What a nanobody needs at the surface of an ANTAR domain-containing protein

The target, an ANTAR domain-containing protein from Dermatophilaceae bacterium Sec6.4: MTVHNAHTLSLAMTLTTQLQTALLNRPVIDEAIGLIRSRTGVSSARARERLQTMSQHEHVKMVEIAQHLVDEAIRRTRARHTGS

The starting nanobody, numbered sequentially along its chain: QVQLQESGGGLVQPGGSLRLSCAASGSIDDIILMGWYRQAPGKQREQVATIFGPGYTKYADSVKGRFTISRDNAKNTVYLQMNSLKPEDTAVYYCNAFSLFTAEQADFSWGQGTQVTVSS

Folding the sequences together gives this model.
């Protein structure tokens, strides 16, 4: 096996791993929508509208709003359960 | 139903400092973000600062380095420390909050506003 073939195989394995990671990661916007629906019972469309409203008002991309929402909601859940 | 009460506005000379406070009450667990906006006469309301939980803050370019937003979770109060004030900072300052986790229509809640006047 030549050095070229070993390099090509290494690149292919790297790309395969990156693709698998991307497919396993759910879009954070969908996570935020699910969190809103779980807490409130509103439809997916209404939950998305809330994220859009925050994004427009704060001039921040939807994905950034969603990421901070998920992080904050997880922090609140941990704080409530630990009591400390 | 979130109620917001602002305080700390007033008249100050250029280069001076003020600290605004915004206390939240009511359905405070529904709130995910809080912030400050301002509106000068004849201008549109503009964002000044926003805070999402610990460690995420956003500032208008015109106030970076001079204003600091912070939050006291135990008191459900957000602060705006305003240093090195300039005449162009003269405005009514409004606190806002977004109630994301309500079963009803999500909406921004706004305070009544507090006047800040920077004048020689």
């Amino acid at each position: 096996m030549t050095v070229h073939n070993a390099h090509t195989l290494s690149l292919a394995m790297t790309l395969t791993t990156q693709l698998q990671t991307a497919l396993l990661n759910r879009p954070v916007i969908d996570e935020a929508i699910g969190l809103i629906r779980s807490r409130t019972g509103v439809s997916s469309a209404r939950a998305r509208e809330r994220l859009q409203t925050m994004s427009q008002h704060e001039h921040v991309k939807m994905v950034e709003i969603a990421q901070h929402l998920v992080d904050e909601a997880i922090r609140r859940t941990r704080a409530r359960h630990t009591g400390s | 139903q979130v109620q917001l009460q602002e305080s700390g506005g007033g008249l100050v000379q250029p280069g001076g400092s003020l600290r605004l406070s915004c206390a939240a009450s009511g359905s405070i667990d529904d709130i995910i973000l809080m912030g400050w906006y301002r509106q000068a006469p004849g201008k549109q309301r503009e964002q000044v600062a926003t805070i999402f939980g610990p460690g995420y803050t956003k500032y208008a370019d015109s106030v970076k380095g001079r204003f600091t937003i912070s939050r006291d979770n135990a008191k459900n109060t957000v602060y705006l420390q305003m240093n090195s004030l300039k005449p162009e900072d003269t405005a009514v300052y409004y606190c806002n909050a977004f109630s994301l986790f309500t079963a009803e229509q999500a909406d921004f809640s706004w305070g009544q506003g507090t006047q800040v006047t920077v004048s020689s």

All structures and binding effects here are computed, not measured.

Problem: With the starting binder as the reference, is L100E in CDR3 bad news for binding?

Solution: Yes, predicted binding falls sharply. The leucine lies against target I36, R50, M54 and L69, while the glutamate design has no reliable pose. This largely hydrophobic patch probably tolerates a charge poorly.

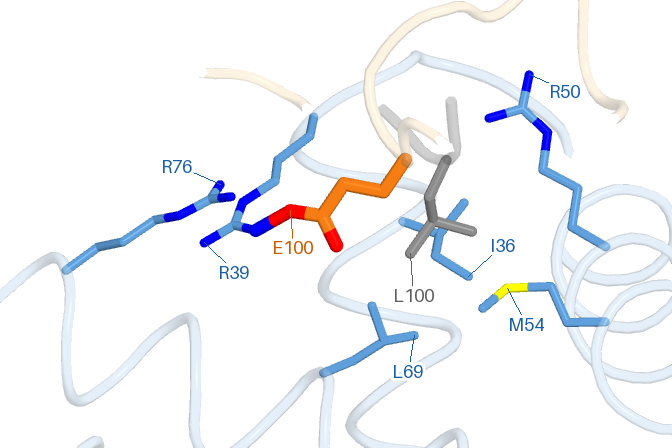
L100E near target I36, R50, M54 and L69, with the old side chain gray, the new one orange and target residues blue. Only one of the repeated predictions is pictured each time, with dashes for its possible hydrogen bonds; the text follows the consensus of the predictions, so the two can differ.

Problem: Y56H in CDR2: keep, cut or indifferent?

Solution: Cut; predicted binding worsens. The tyrosine rests against target H68, and with histidine the model cannot place the binder with confidence. The smaller, more polar ring may offer too little contact surface.

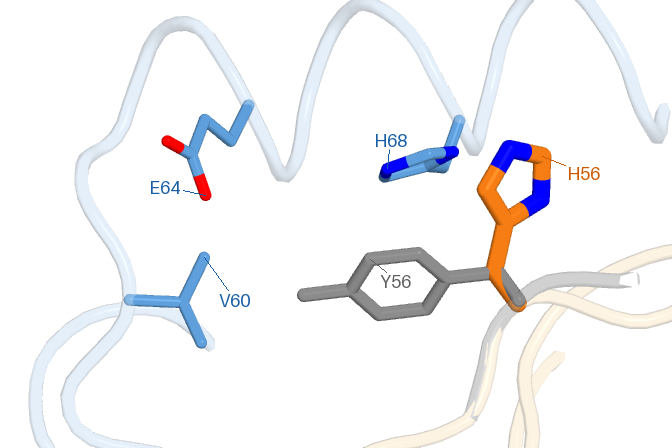
Y56H, overlaid on the reference pose, near target V60, E64 and H68.

Problem: What would you expect from F52L in CDR2?

Solution: Expect stronger binding; this design becomes the reference. Phenylalanine touches target I65 and H68, whereas leucine touches M54 and H68. Binder D29 also gains a salt bridge to target R39, though binder I32 loses contacts. A smaller hydrophobic side chain may let the binder settle more comfortably.

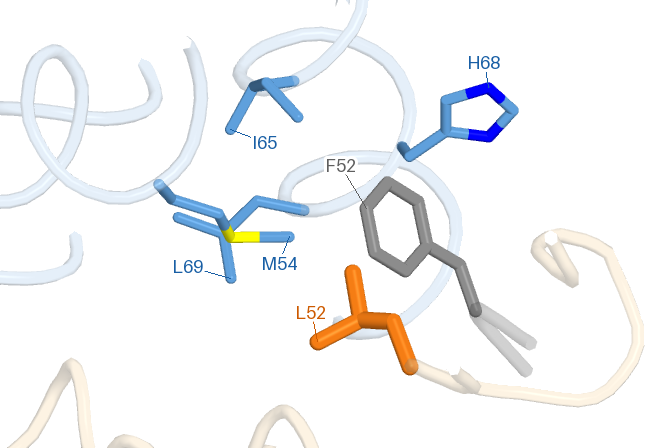
F52L among target M54, I65, H68 and L69.

Problem: Can I order A103R in CDR3 without worrying about losing binding?

Solution: Yes, binding is predicted to hold steady, and the reference stays. Alanine only grazes target T40 and V42. Arginine contacts T40 and hydrogen-bonds to the target's R39 backbone, but these additions bring no clear benefit.

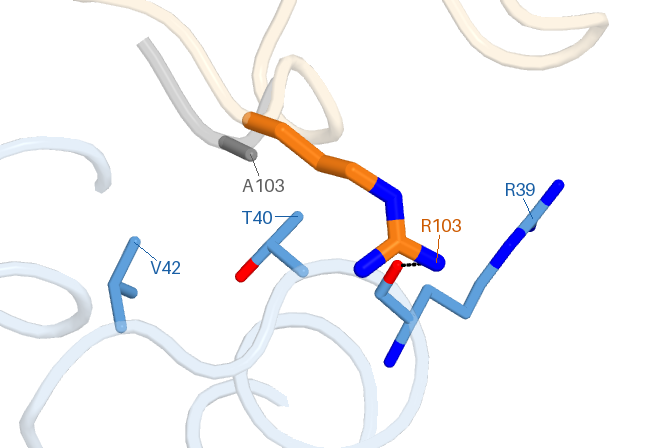
A103R beside target R39, T40 and V42.

Problem: Is F98W + E104G + D107I, all in CDR3, bad news for binding?

Solution: No, predicted binding improves, making this the new reference. Phenylalanine 98 touches target R50 and T53. The larger tryptophan spans T53, M54, H57 and E58 along the helix and hydrogen-bonds to E58. Glycine 104 retains the backbone hydrogen bond to target R50, and isoleucine 107 leans on R50 where aspartate had no lasting contact. Broader packing may help, but the pose also shifts, and no single replacement can take the credit.

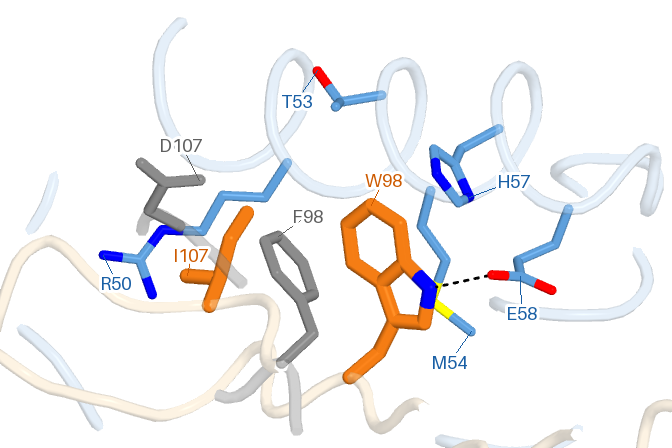
F98W + D107I with target R50, T53, M54, H57 and E58.

Problem: Give me a call on F101E in CDR3: keep, cut or indifferent?

Solution: Cut; modelled binding weakens. Phenylalanine covers target L35, I36, R39 and L69, while glutamate merely brushes T40. Losing that mostly nonpolar contact likely explains the drop, and the acid forms no compensating salt bridge with R39.

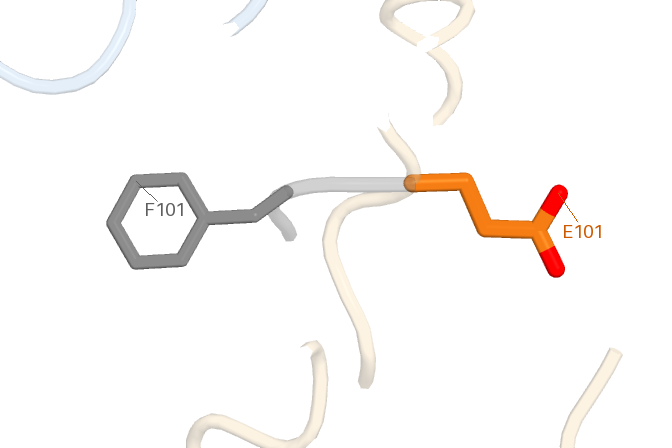
F101E, with the old binder overlaid on the new pose and no target residue close enough to draw.

Problem: What would you expect if I32L were applied to CDR1?

Solution: Expect much weaker binding. Isoleucine meets target M54 and L69, but leucine trades M54 for E72. Framework Y37 of the binder also loses hydrogen bonds to target H57 and E58. The two side chains are isomers, so shape probably matters here.

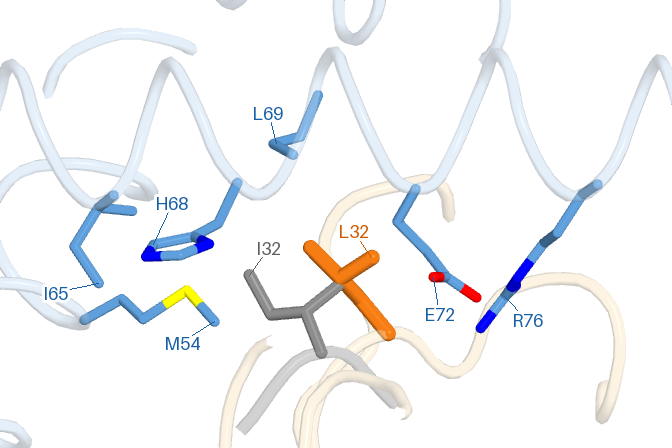
I32L near target M54, L69 and E72.

Problem: Can I order W98K in CDR3 without risking binding?

Solution: No, a large drop is predicted. Lysine keeps contact with target M54 and forms a salt bridge with E58, but gives up tryptophan's contacts with T53 and H57. Binder Y37 loses its hold on H57 too. A charge pair seems a poor substitute for a broad ring.

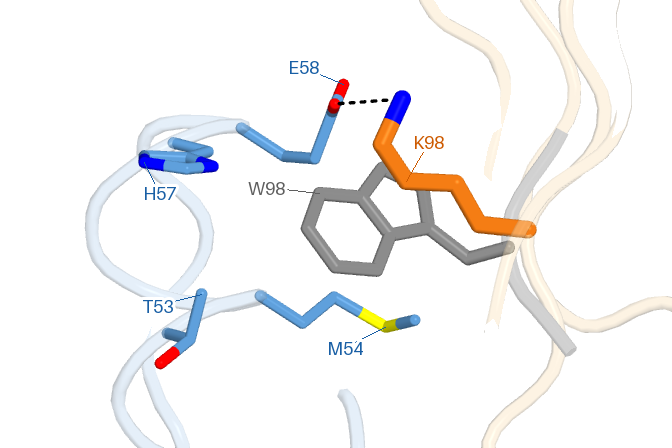
W98K against target T53, M54, H57 and E58.

Problem: Is P54N in CDR2 bad news for binding?

Solution: Yes, predicted binding declines. Proline has no persistent target contact in the reference. Asparagine reaches target H68, but binder L52 loses its backbone hydrogen bond to that residue. Proline's rigidity may hold the loop in a useful shape.

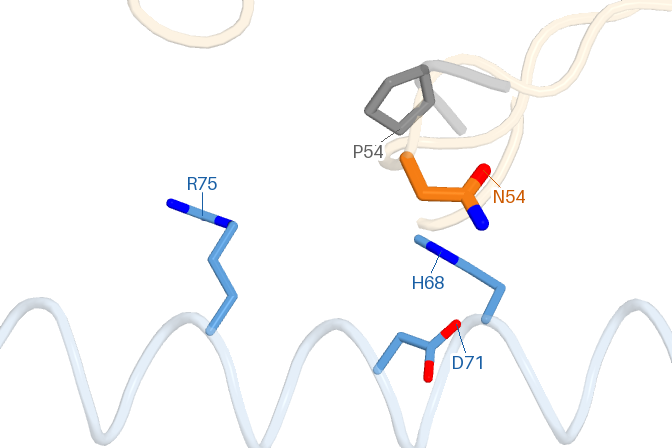
P54N near target H68, D71 and R75.

Problem: P54E + F101K + A103E, across CDR2 and CDR3: keep, cut or indifferent?

Solution: Cut; predicted binding is far worse, and no dependable pose emerges. P54 and A103 have little target contact, whereas F101 covers target L35, I36, R39 and L69. Putting lysine on that patch is a plausible cause, although the replacements cannot be judged separately.

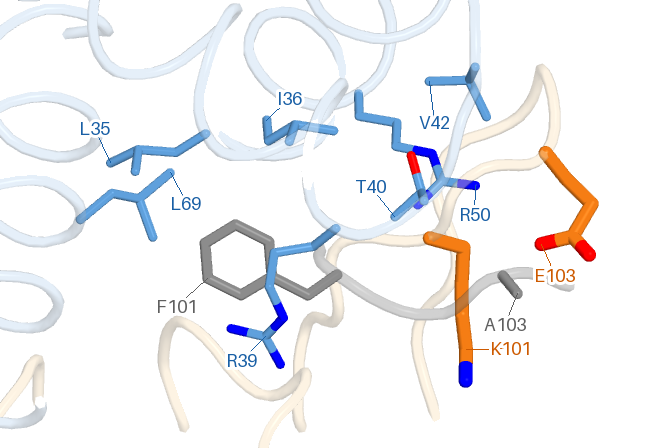
F101K + A103E, overlaid on the reference pose, near target L35, I36, R39, T40 and L69.

Problem: What would you expect from L52T in CDR2?

Solution: Expect a steep loss of binding. In the reference, leucine sits against target E64 and H68, with a backbone hydrogen bond to H68. Threonine leaves the pose uncertain and is probably too short and polar to fill this space.

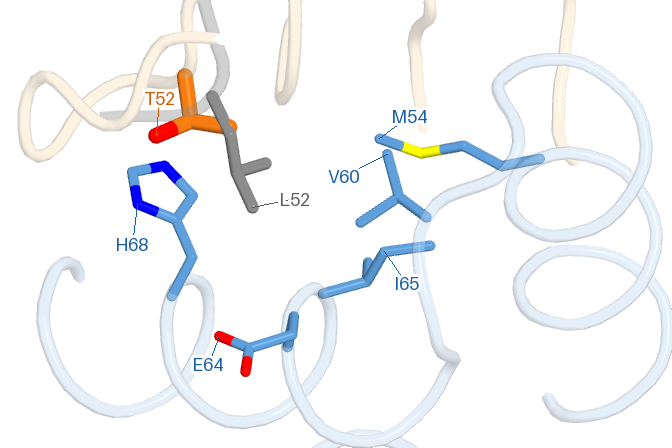
L52T, overlaid on the reference pose, near target E64, I65 and H68.

Problem: Can I order D30W in CDR1 without worrying about binding?

Solution: Yes, predicted binding is about level, so the reference stands. Aspartate forms a salt bridge with target R39, while tryptophan spreads over R39, L69, E72, A73 and R76. The added packing may simply offset losing that bridge and binder L52's hydrogen bond to target H68.

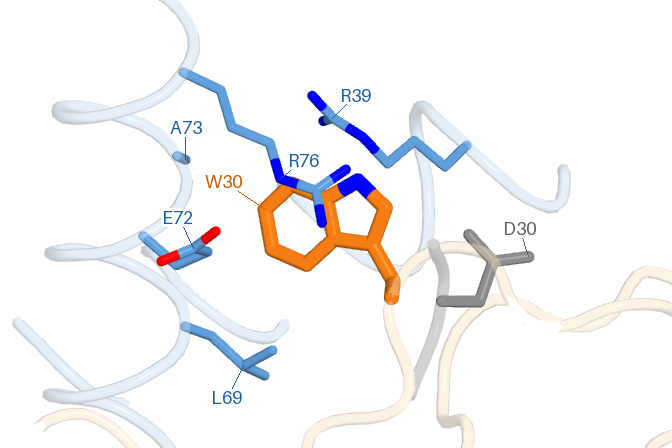
D30W with target R39, L69, E72, A73 and R76.

Problem: Is A103T in CDR3 bad news for binding?

Solution: No, the prediction is neither good nor bad, and alanine stays. Threonine makes firmer contact with target T40, which alanine only skims, but this peripheral contact appears to matter little.

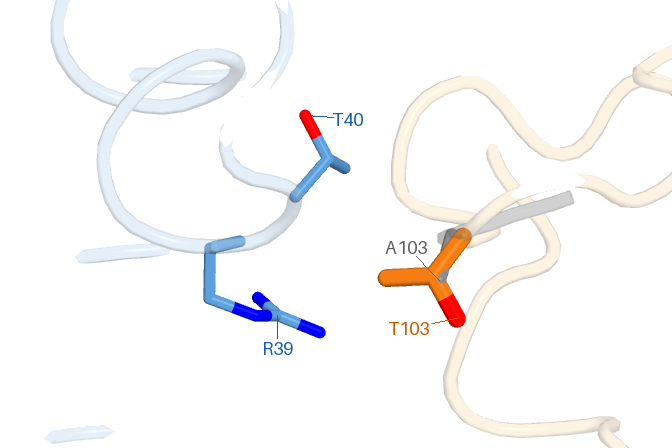
A103T beside target R39 and T40.

Problem: Give me a call on I32V in CDR1: keep, cut or indifferent?

Solution: Keep; predicted binding improves, and this becomes the reference. Valine preserves isoleucine's contacts with target M54 and L69, and binder T50 gains a hydrogen bond to target E58. Given the leucine result, the site seems to suit a compact side chain that branches next to the backbone.

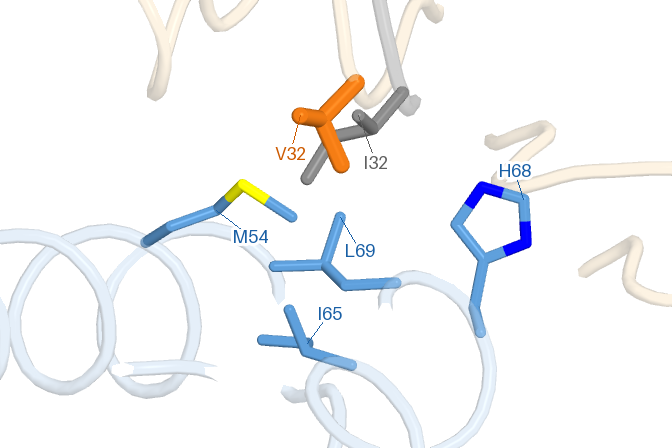
I32V near target M54 and L69.

Problem: What would you expect from A103R in CDR3 on the current reference?

Solution: Expect stronger binding; the replacement is carried forward. Alanine lightly touches target T40 and R50, and arginine is just as loosely placed by R39 and T40, so the contacts do not explain the gain. Its earlier neutral result suggests that the effect depends on the rest of the binder.

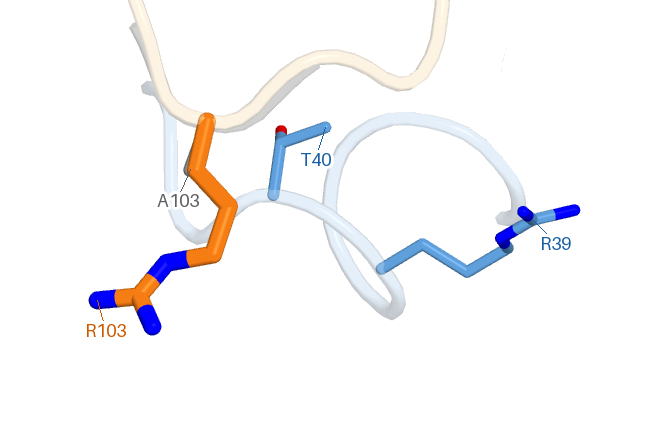
A103R next to target R39 and T40.

Problem: Can I order Y56E in CDR2 without worrying about losing binding?

Solution: No, binding is predicted to drop. Tyrosine lies against target V60 and E64. Glutamate loses this packing and brings its negative charge close to E64, which probably repels it. As with histidine, a smaller, more polar residue fares worse.

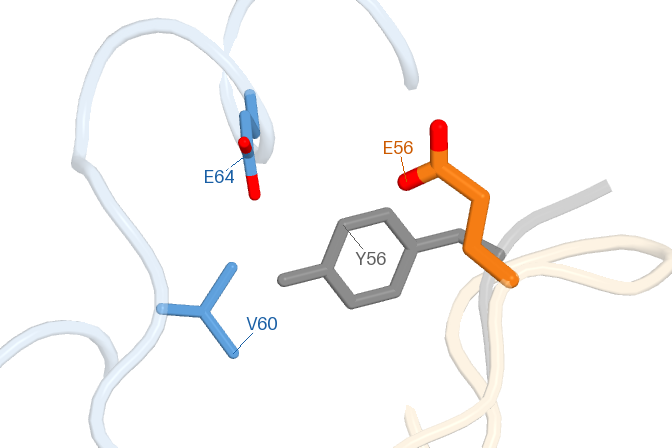
Y56E near target V60 and E64.

The best design carries I32V + F52L + F98W + A103R + E104G + D107I and is predicted, with a confident interface, to bind far better than the starting nanobody.

Its sequence: QVQLQESGGGLVQPGGSLRLSCAASGSIDDIVLMGWYRQAPGKQREQVATILGPGYTKYADSVKGRFTISRDNAKNTVYLQMNSLKPEDTAVYYCNAWSLFTRGQAIFSWGQGTQVTVSS

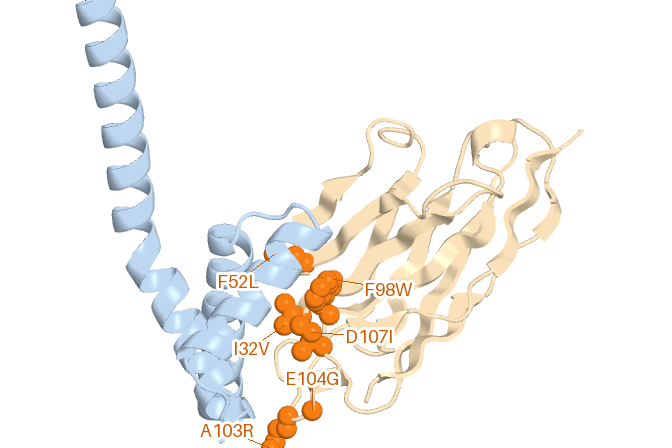
The final complex, with the target pale blue, the binder pale orange and the side chains that differ from the start as orange spheres.

The predictions favor hydrophobic side chains of the right shape on this target's helices. In CDR3, that means a broad aromatic at 98 over target T53, M54, H57 and E58, leucine at 100 against R50 and M54, and phenylalanine at 101 over L35, I36, R39 and L69. Elsewhere, they favor valine at 32 against target M54 and L69, leucine at 52 by H68, proline at 54, and tyrosine at 56 by V60 and E64. Around this core, binder Y37, Q47, T50 and N96 hydrogen-bond to target E58, and the CDR3 backbone to target R50. Binder positions 30 and 103 are more tolerant, with arginine favored at 103 in the final design.

The predictions argue against charges at binder positions 98, 100 and 101, leucine at 32, threonine at 52, asparagine at 54, and histidine or glutamate at 56. An extra contact or salt bridge does not by itself improve predicted binding.